# Shaping a minibinder around a methionine loop of Dirigent protein 15

A methionine in a loop of Dirigent protein 15 from Arabidopsis thaliana offered a flexible, nonpolar side chain for a binder to gather around. Together with nearby strands and loops, it formed the site for a helical minibinder of 68 residues.

Target sequence: RHESYYGNTKPAKLNEEKVTRVRFYLHDTLSGQNPTAVRIAHANLTGGSASPVGFGSLFVIDDPLTVGPEKHSKEIGNGQGMYVSGCKDLSKFTIVMYADLAFTAGKFNGSSISIFSRNPVAEEVGEREIAIVGGRGKFRMARGFVKVKTNKIDMKTGDAVLRYDATVYHY

Starting binder: AFFFRELFEALENTKDPEEVKKIIKLLEKLIRKYSKVATIPESVKYAFKKIKKKAKKKGFSVEIPDFV

Structures and outcomes were computed rather than measured, with each change judged from a predicted interface.

At the start, binder Phe4, Ile31 and Ile40 lay against this methionine, target Met155. Binder Phe2 and Phe3 covered a nonpolar patch that included target Phe59, Tyr83 and Phe93, while binder helix 2 ran past the target loop around Ala122. Each design was made from the best one so far, called the reference, and compared with it.

## The Ala122 and Met155 loops

The first design combined E19I/K33L/V44A. Binder Glu19 had no steady partner, Lys33 hydrogen-bonded to the backbone of target Pro120, Val121 and Glu123, and Val44 touched target Lys156. Predicted binding was far stronger, and this became the reference. Leu33 lay against target Ala122, Glu124 and Val125, Ala44 against target Met155, and Ile19 against target Ala50 and Val53. Nonpolar packing may have outweighed the lost hydrogen bonds, though no single mutation could be credited.

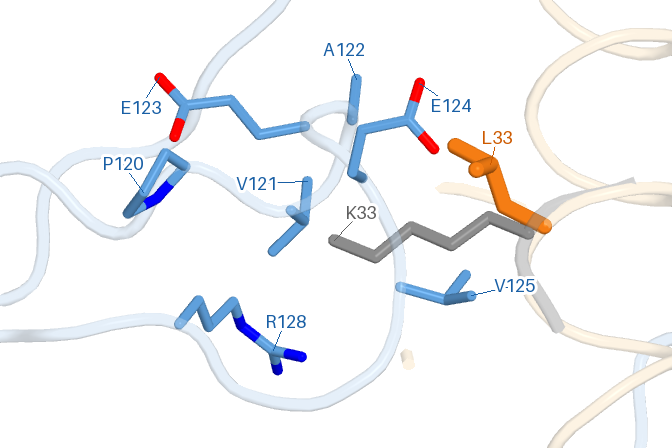
K33L beside target Pro120 to Val125, with the old side chain gray, the new one orange and target residues blue. Only one of the repeated predictions is pictured each time, with dashes for its possible hydrogen bonds; some don't hold up in repeat predictions, and the text doesn't count them.

V37A/T39D changed a valine that rested on target Val125 and a threonine that grazed target Asn151 and Lys152. The pair was expected to hurt. Ala37 met target Thr150 and Asp39 met target Lys152, but binder Tyr34 lost its packing against target Val121 and Ile153, suggesting a looser fit at the end of helix 2.

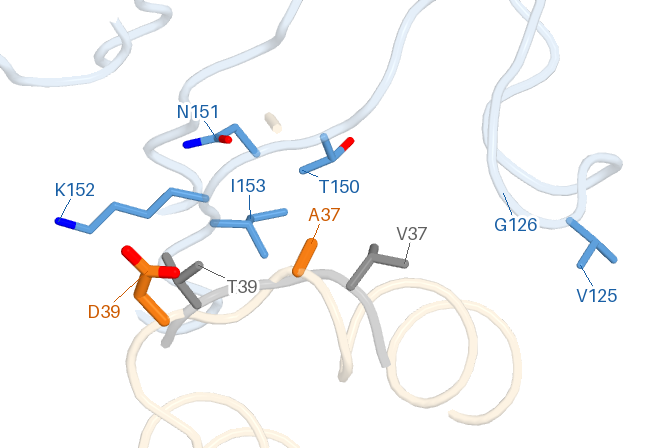
V37A/T39D with target Val125, Thr150 and Lys152.

In K29V/S43H, both original residues bonded to the target backbone: Lys29 at Ala122, and Ser43 at Met155, where it also touched Asp154. The design scored far below the reference and could not be placed reliably on the target. Valine has no side-chain donor, and histidine may have been too bulky for the serine's place.

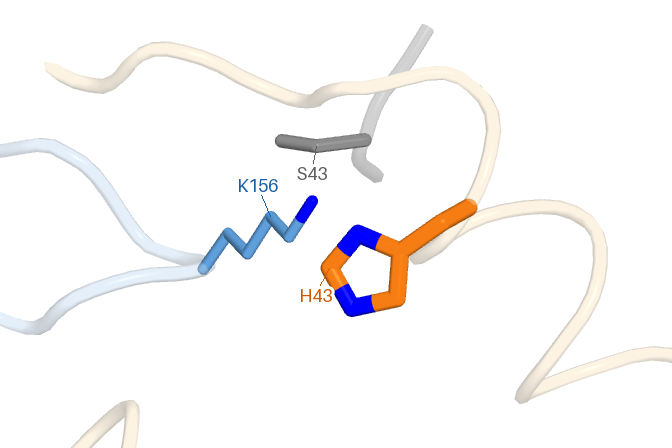
S43H near target Lys156, with the old binder laid onto the new pose.

K22E/Y46W replaced a lysine that skimmed target Leu90 and a tyrosine that leaned on target Lys156. Predicted binding was stronger, and both mutations were carried forward. Glu22 and Trp46 kept the same partners, while binder Ala38 and Ile40 gained backbone hydrogen bonds to target Ile153. The broader indole may have covered the target lysine's aliphatic stem better, although the charge reversal could also have contributed.

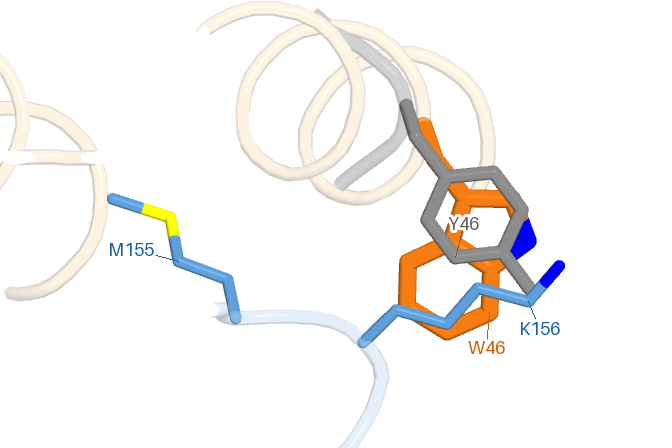
Y46W with target Met155 and Lys156.

## Helix 3 and the neighbouring helices

Before R5W/A44W, binder Arg5 touched target Leu30 and Ala44 touched target Met155. The tryptophans were expected to hurt badly. Trp44 still met Met155, while Trp5 spread over target Leu30, Arg39 and Phe59, and binder Glu6 lost its salt bridge to Arg39. That loss, or crowding at the methionine, could have been responsible.

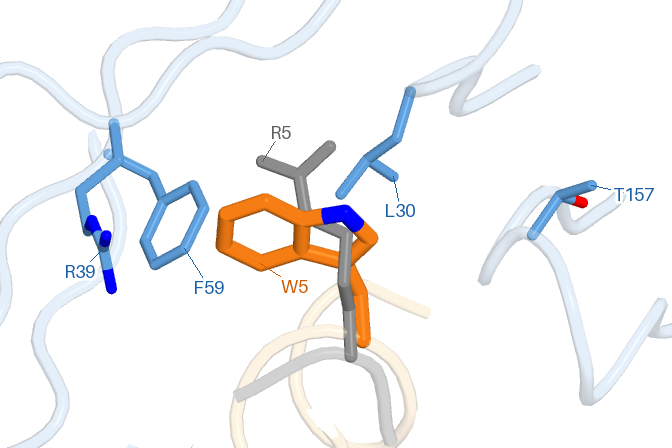
R5W with target Leu30, Arg39 and Phe59.

L33I/S43I altered the leucine lying on target Ala122 and Val125 and the serine bonded to target Met155. It scored below the reference. Ile33 touched target Ala122 and Glu124, Ile43 kept the serine's packing without its bond, and the binder shifted, drawing its Phe2 off target Phe59 and Tyr83. Branching close to the backbone may have fitted poorly at either position.

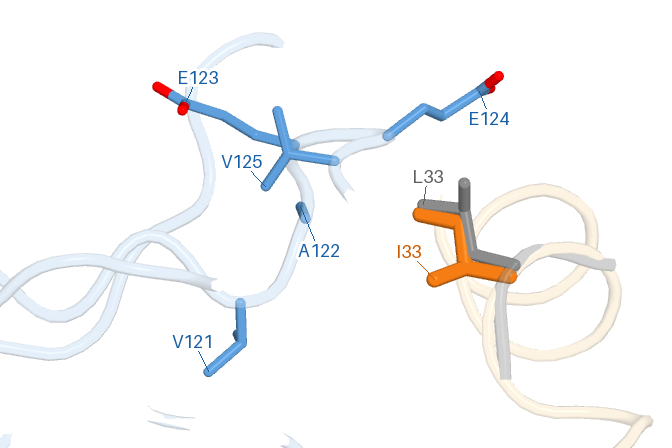
L33I with target Ala122, Glu124 and Val125.

I19H/S43I paired the same serine mutation with one at binder Ile19, which by now had no steady contact. Predicted binding was much weaker. His19 reached target Pro52 and Ile43 lay along target Asp154 to Lys156, but the serine's bond vanished, as did those from binder Ala38 and Ile40 to target Ile153. Two setbacks sharing S43I cast suspicion on it without isolating it.

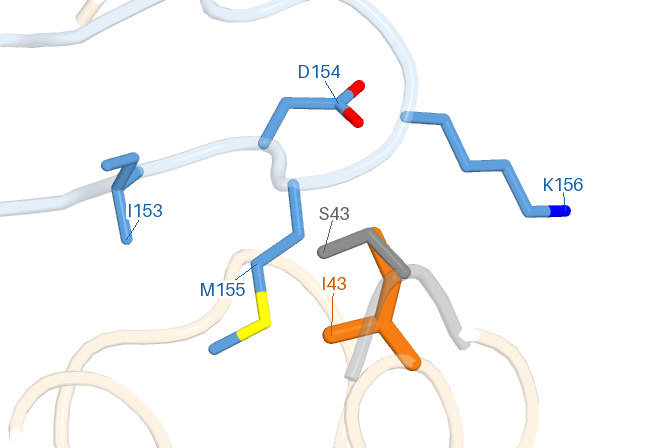
S43I with target Ile153 to Lys156.

## Between Arg128 and Ile153

I31W/Y34Q changed an isoleucine on target Met155 and a tyrosine that hydrogen-bonded to target Arg128 and the Val121 backbone while resting on Thr150 and Ile153. The design scored far below the reference, with no trustworthy placement. Glutamine may have lacked the tyrosine's reach, or tryptophan may have crowded the methionine.

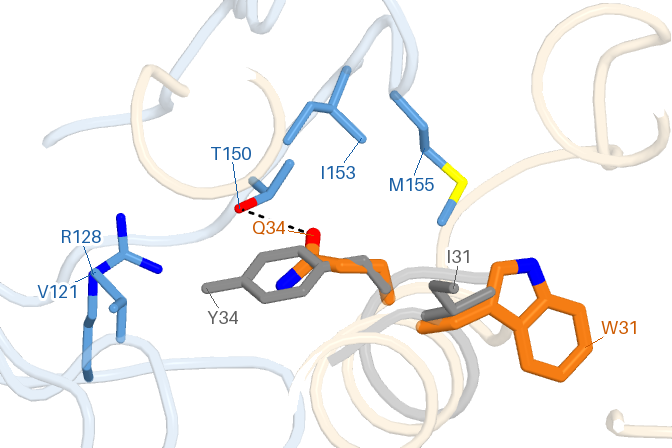
I31W/Y34Q with target Val121, Arg128, Ile153 and Met155.

For K29E/A38T, the prior contacts were Lys29's bond to target Ala122, and Ala38's packing on target Asn151 and backbone bond to Ile153. Predicted binding was about the same, and the reference stayed. Glu29 had no steady partner and Thr38 only brushed the target strand, so the original contacts seemed dispensable, or were offset by a new bond from binder Arg5 to target Thr157.

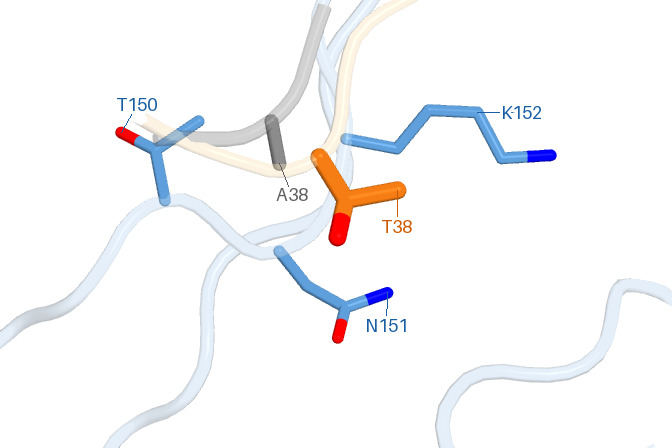
A38T with target Thr150, Asn151 and Lys152.

F3W/T39D/W46Y involved Phe3 on target Phe93 and Val121, Thr39 on target Ile153 and Met155, and Trp46 on target Lys156. Together the mutations were expected to hurt. Trp3 added target Ile95, Asp39 formed a salt bridge with target Lys152, and Tyr46 stayed on Lys156. These gains apparently fell short, perhaps because binder Tyr34, Ala38 and Ile40 lost interactions with target Ile153.

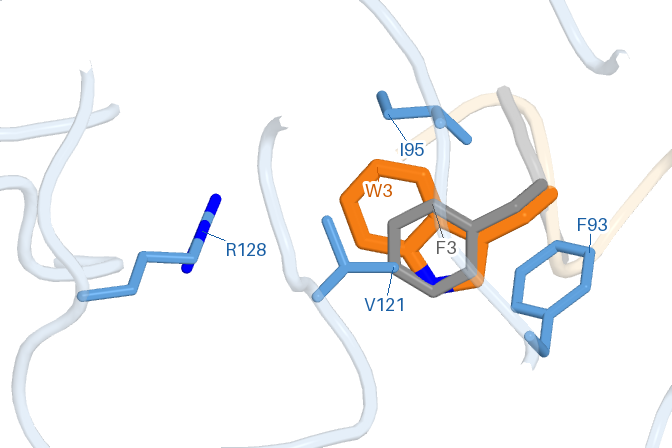
F3W with target Phe93, Ile95 and Val121.

Y34S/S43L exchanged the tyrosine bonded to target Val121 and Arg128 and the serine bonded to target Met155. Predicted binding was far weaker, and the binder's position was left uncertain. Serine probably could not hold a hydroxyl as far out as tyrosine did, and leucine had none to offer.

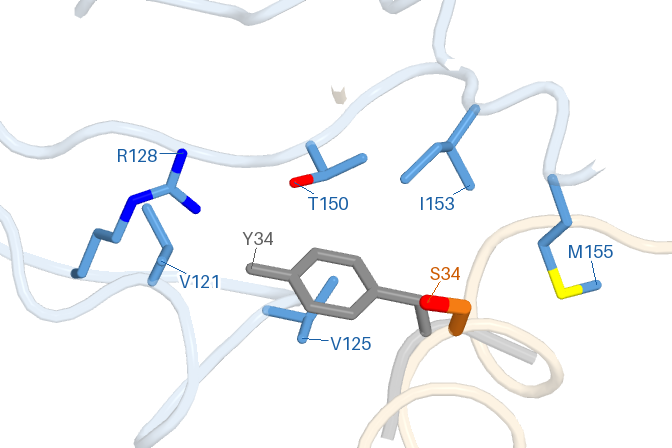
Y34S with target Val121, Arg128, Thr150 and Ile153.

## The aromatic patch and the rim

In F3I/F4I/A44I, isoleucines replaced Phe3 on target Phe93 and Val121, Phe4 on target Ile153 and Met155, and Ala44 on that same methionine. The result scored far below the reference. Ile3 kept only Phe93, while Ile4 and Ile44 touched only Met155. The rings had each spanned two target residues, which isoleucine seemed too short to do, and extra bulk at position 44 may have added to the cost.

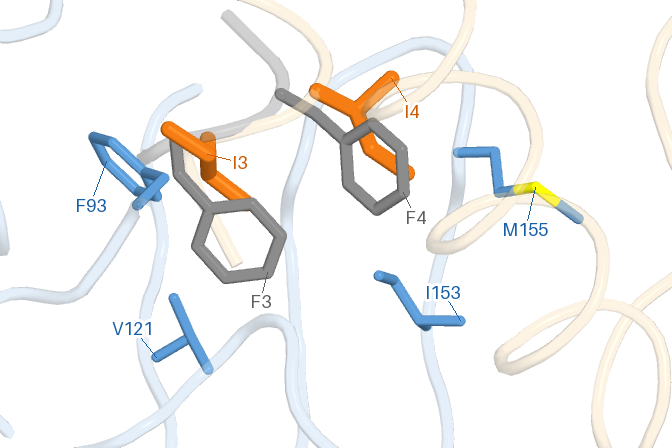
F3I/F4I with target Phe93, Val121, Ile153 and Met155.

I19Q/A38E/S43N changed the unengaged Ile19, the alanine bonded to target Ile153 and the serine bonded to target Met155. Weaker binding was predicted. Gln19 bonded to the backbone of target Ser49 and Ser51, but Glu38 and Asn43 made only glancing contact, and binder Tyr34 lost its bond to target Arg128. New bonds at the rim apparently did not repay those lost elsewhere.

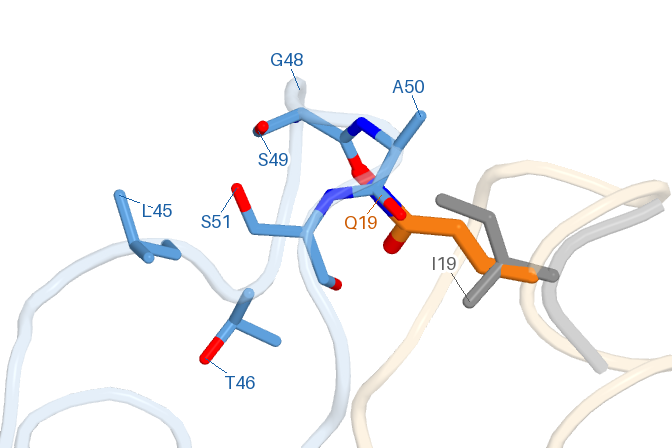
I19Q with target Ser49, Ala50 and Ser51.

R5P/T39D replaced the arginine on target Leu30 and the threonine on target Ile153 and Met155. It scored about level with the reference and was not kept. Pro5 met target Thr157 and Gly158, and Asp39 met target Lys152. Binder Ala38 and Ile40 again lost their backbone bonds to Ile153, suggesting that this loss alone did not explain the earlier setbacks.

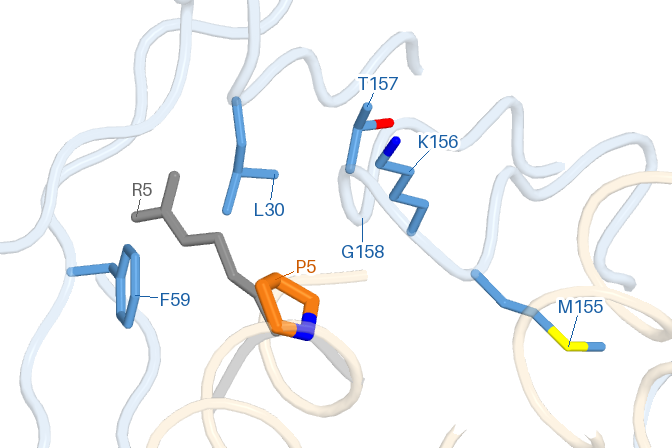
R5P with target Leu30, Thr157 and Gly158.

F2L/E22T/Y34V altered Phe2, seated among target Phe59, Tyr83, Ser85 and Ile95, along with Glu22 near target Leu90 and the tyrosine linking target Val121 and Arg128. This combination was expected to hurt greatly. Leu2 retained only Phe59 and Tyr83, and Thr22 settled on Leu90. Val34 touched target Val125, Ile153 and Met155 without hydrogen bonding. The loss of either aromatic side chain could have accounted for the drop.

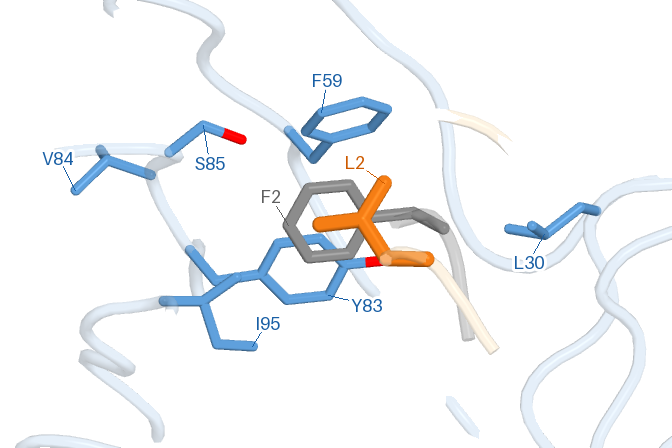
F2L with target Phe59, Tyr83, Ser85 and Ile95.

## Along the Thr150 to Ile153 strand

Before I40A/K57E, binder Ile40 lay on target Lys152 and Asp154 and shared a backbone bond with Ile153, while Lys57 had no steady contact. Predicted binding was slightly stronger, making this the reference. Ala40 rested on Ile153, binder Thr39 gained a backbone bond to target Asn151, and Glu57 remained unengaged. A smaller side chain may have let the binder loop settle along the strand, though a charge effect could not be excluded.

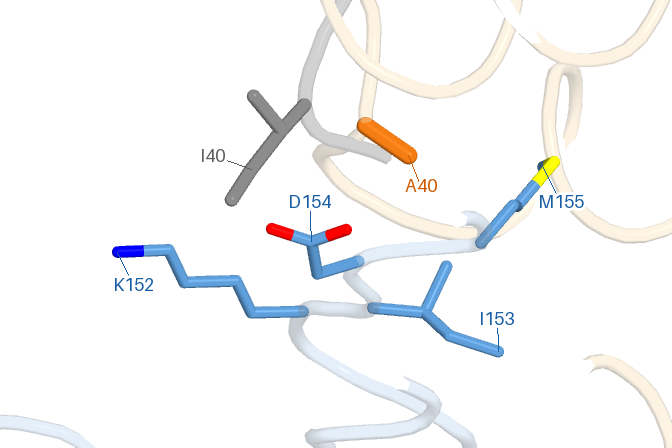
I40A with target Lys152, Ile153 and Asp154.

E22L/K29R/V37Y changed Glu22, which grazed target Leu90, Lys29, which bonded to target Ala122, and Val37, which brushed target Gly126, Lys149 and Thr150. The design scored below the reference. Tyr37 bonded to the Gly126 backbone and lay on Thr150, but Leu22 and Arg29 hardly engaged, and binder Thr39 lost its bond to target Asn151. The large ring may have disturbed the adjoining binder loop.

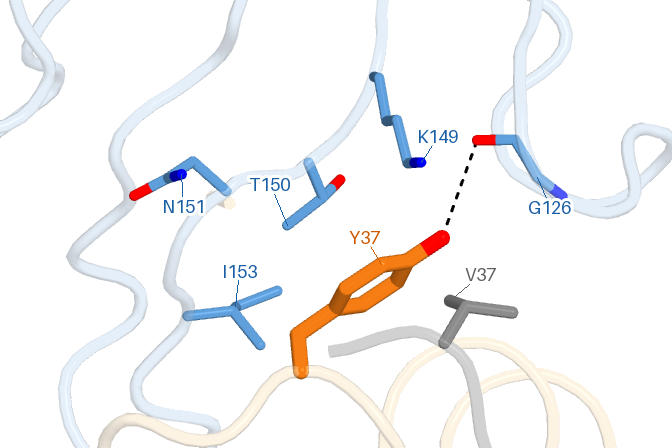
V37Y near target Gly126 and Thr150, with the old binder laid onto the new pose.

## The amino end of helix 1

R5P/K36D replaced Arg5, which now also bonded to the backbone of target Leu30, and Lys36, which had no steady partner. Predicted binding was weaker. Pro5 again met target Thr157 and Gly158, Asp36 stayed unengaged, and binder Tyr34 came off target Ile153. Since proline had been tolerated in another background, aspartate's poor helix propensity was a possible cause, but the contacts did not settle it.

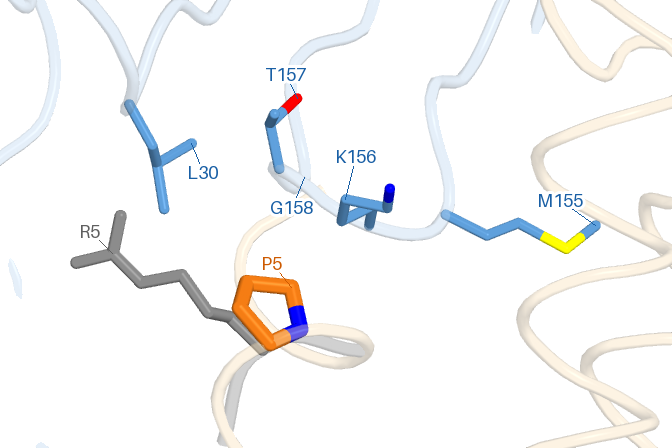
R5P with target Leu30 and Met155 to Gly158.

F2Q/Y34L/W46E changed the binder rings lying at target Phe59 and Tyr83, at target Val121 and Arg128, and at target Lys156, respectively. It scored far below the reference and yielded no dependable arrangement of the complex. Removing aromatic surface from three parts of the interface probably left too little to orient the binder.

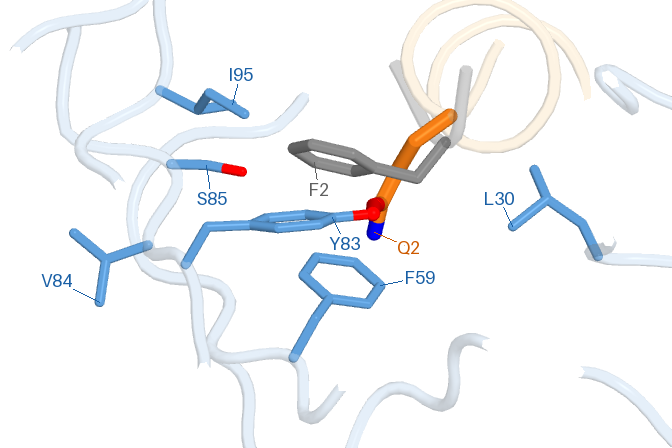
F2Q with target Phe59, Tyr83, Ser85 and Ile95.

## The whole interface

The best design overall carried E19I/K22E/K33L/I40A/V44A/Y46W/K57E, and its predicted binding was far stronger than that of the start.

Final binder: AFFFRELFEALENTKDPEIVKEIIKLLEKLIRLYSKVATAPESAKWAFKKIKKKAKEKGFSVEIPDFV

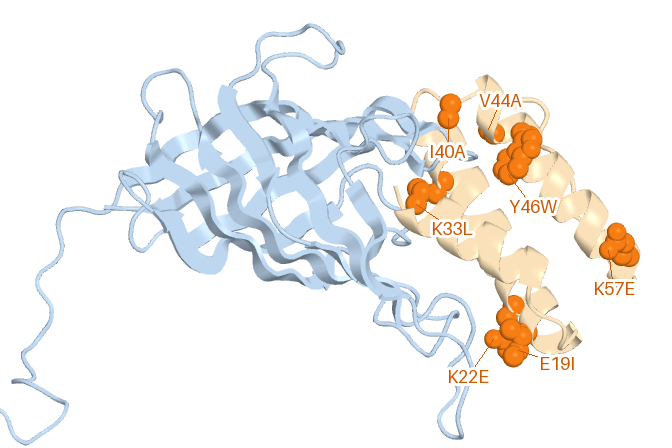
The final complex, with the target pale blue, the binder pale orange and side chains that differ from the start as orange spheres.

The predictions favored phenylalanines at binder positions 2 to 4, covering the target from Phe59 and Tyr83 through Phe93 to Ile153 and Met155. They also favored tyrosine at 34, with its ring on target Thr150 and Ile153 and its hydroxyl between target Val121 and Arg128. Every design lacking that tyrosine scored far lower, although each carried other mutations too.

At the target's methionine loop, the preferred binder had a small hydrogen-bonding serine at 43, alanine at 44 and tryptophan at 46 over target Lys156. Leucine at 33 suited the target's Ala122 loop, and alanine at 40 accompanied a slight gain along the strand. Because mutations always came in groups, these preferences remained inferences. The predictions argued against shrinking the aromatic anchors, enlarging positions 43 and 44, or trading their contacts for new ones at the rim.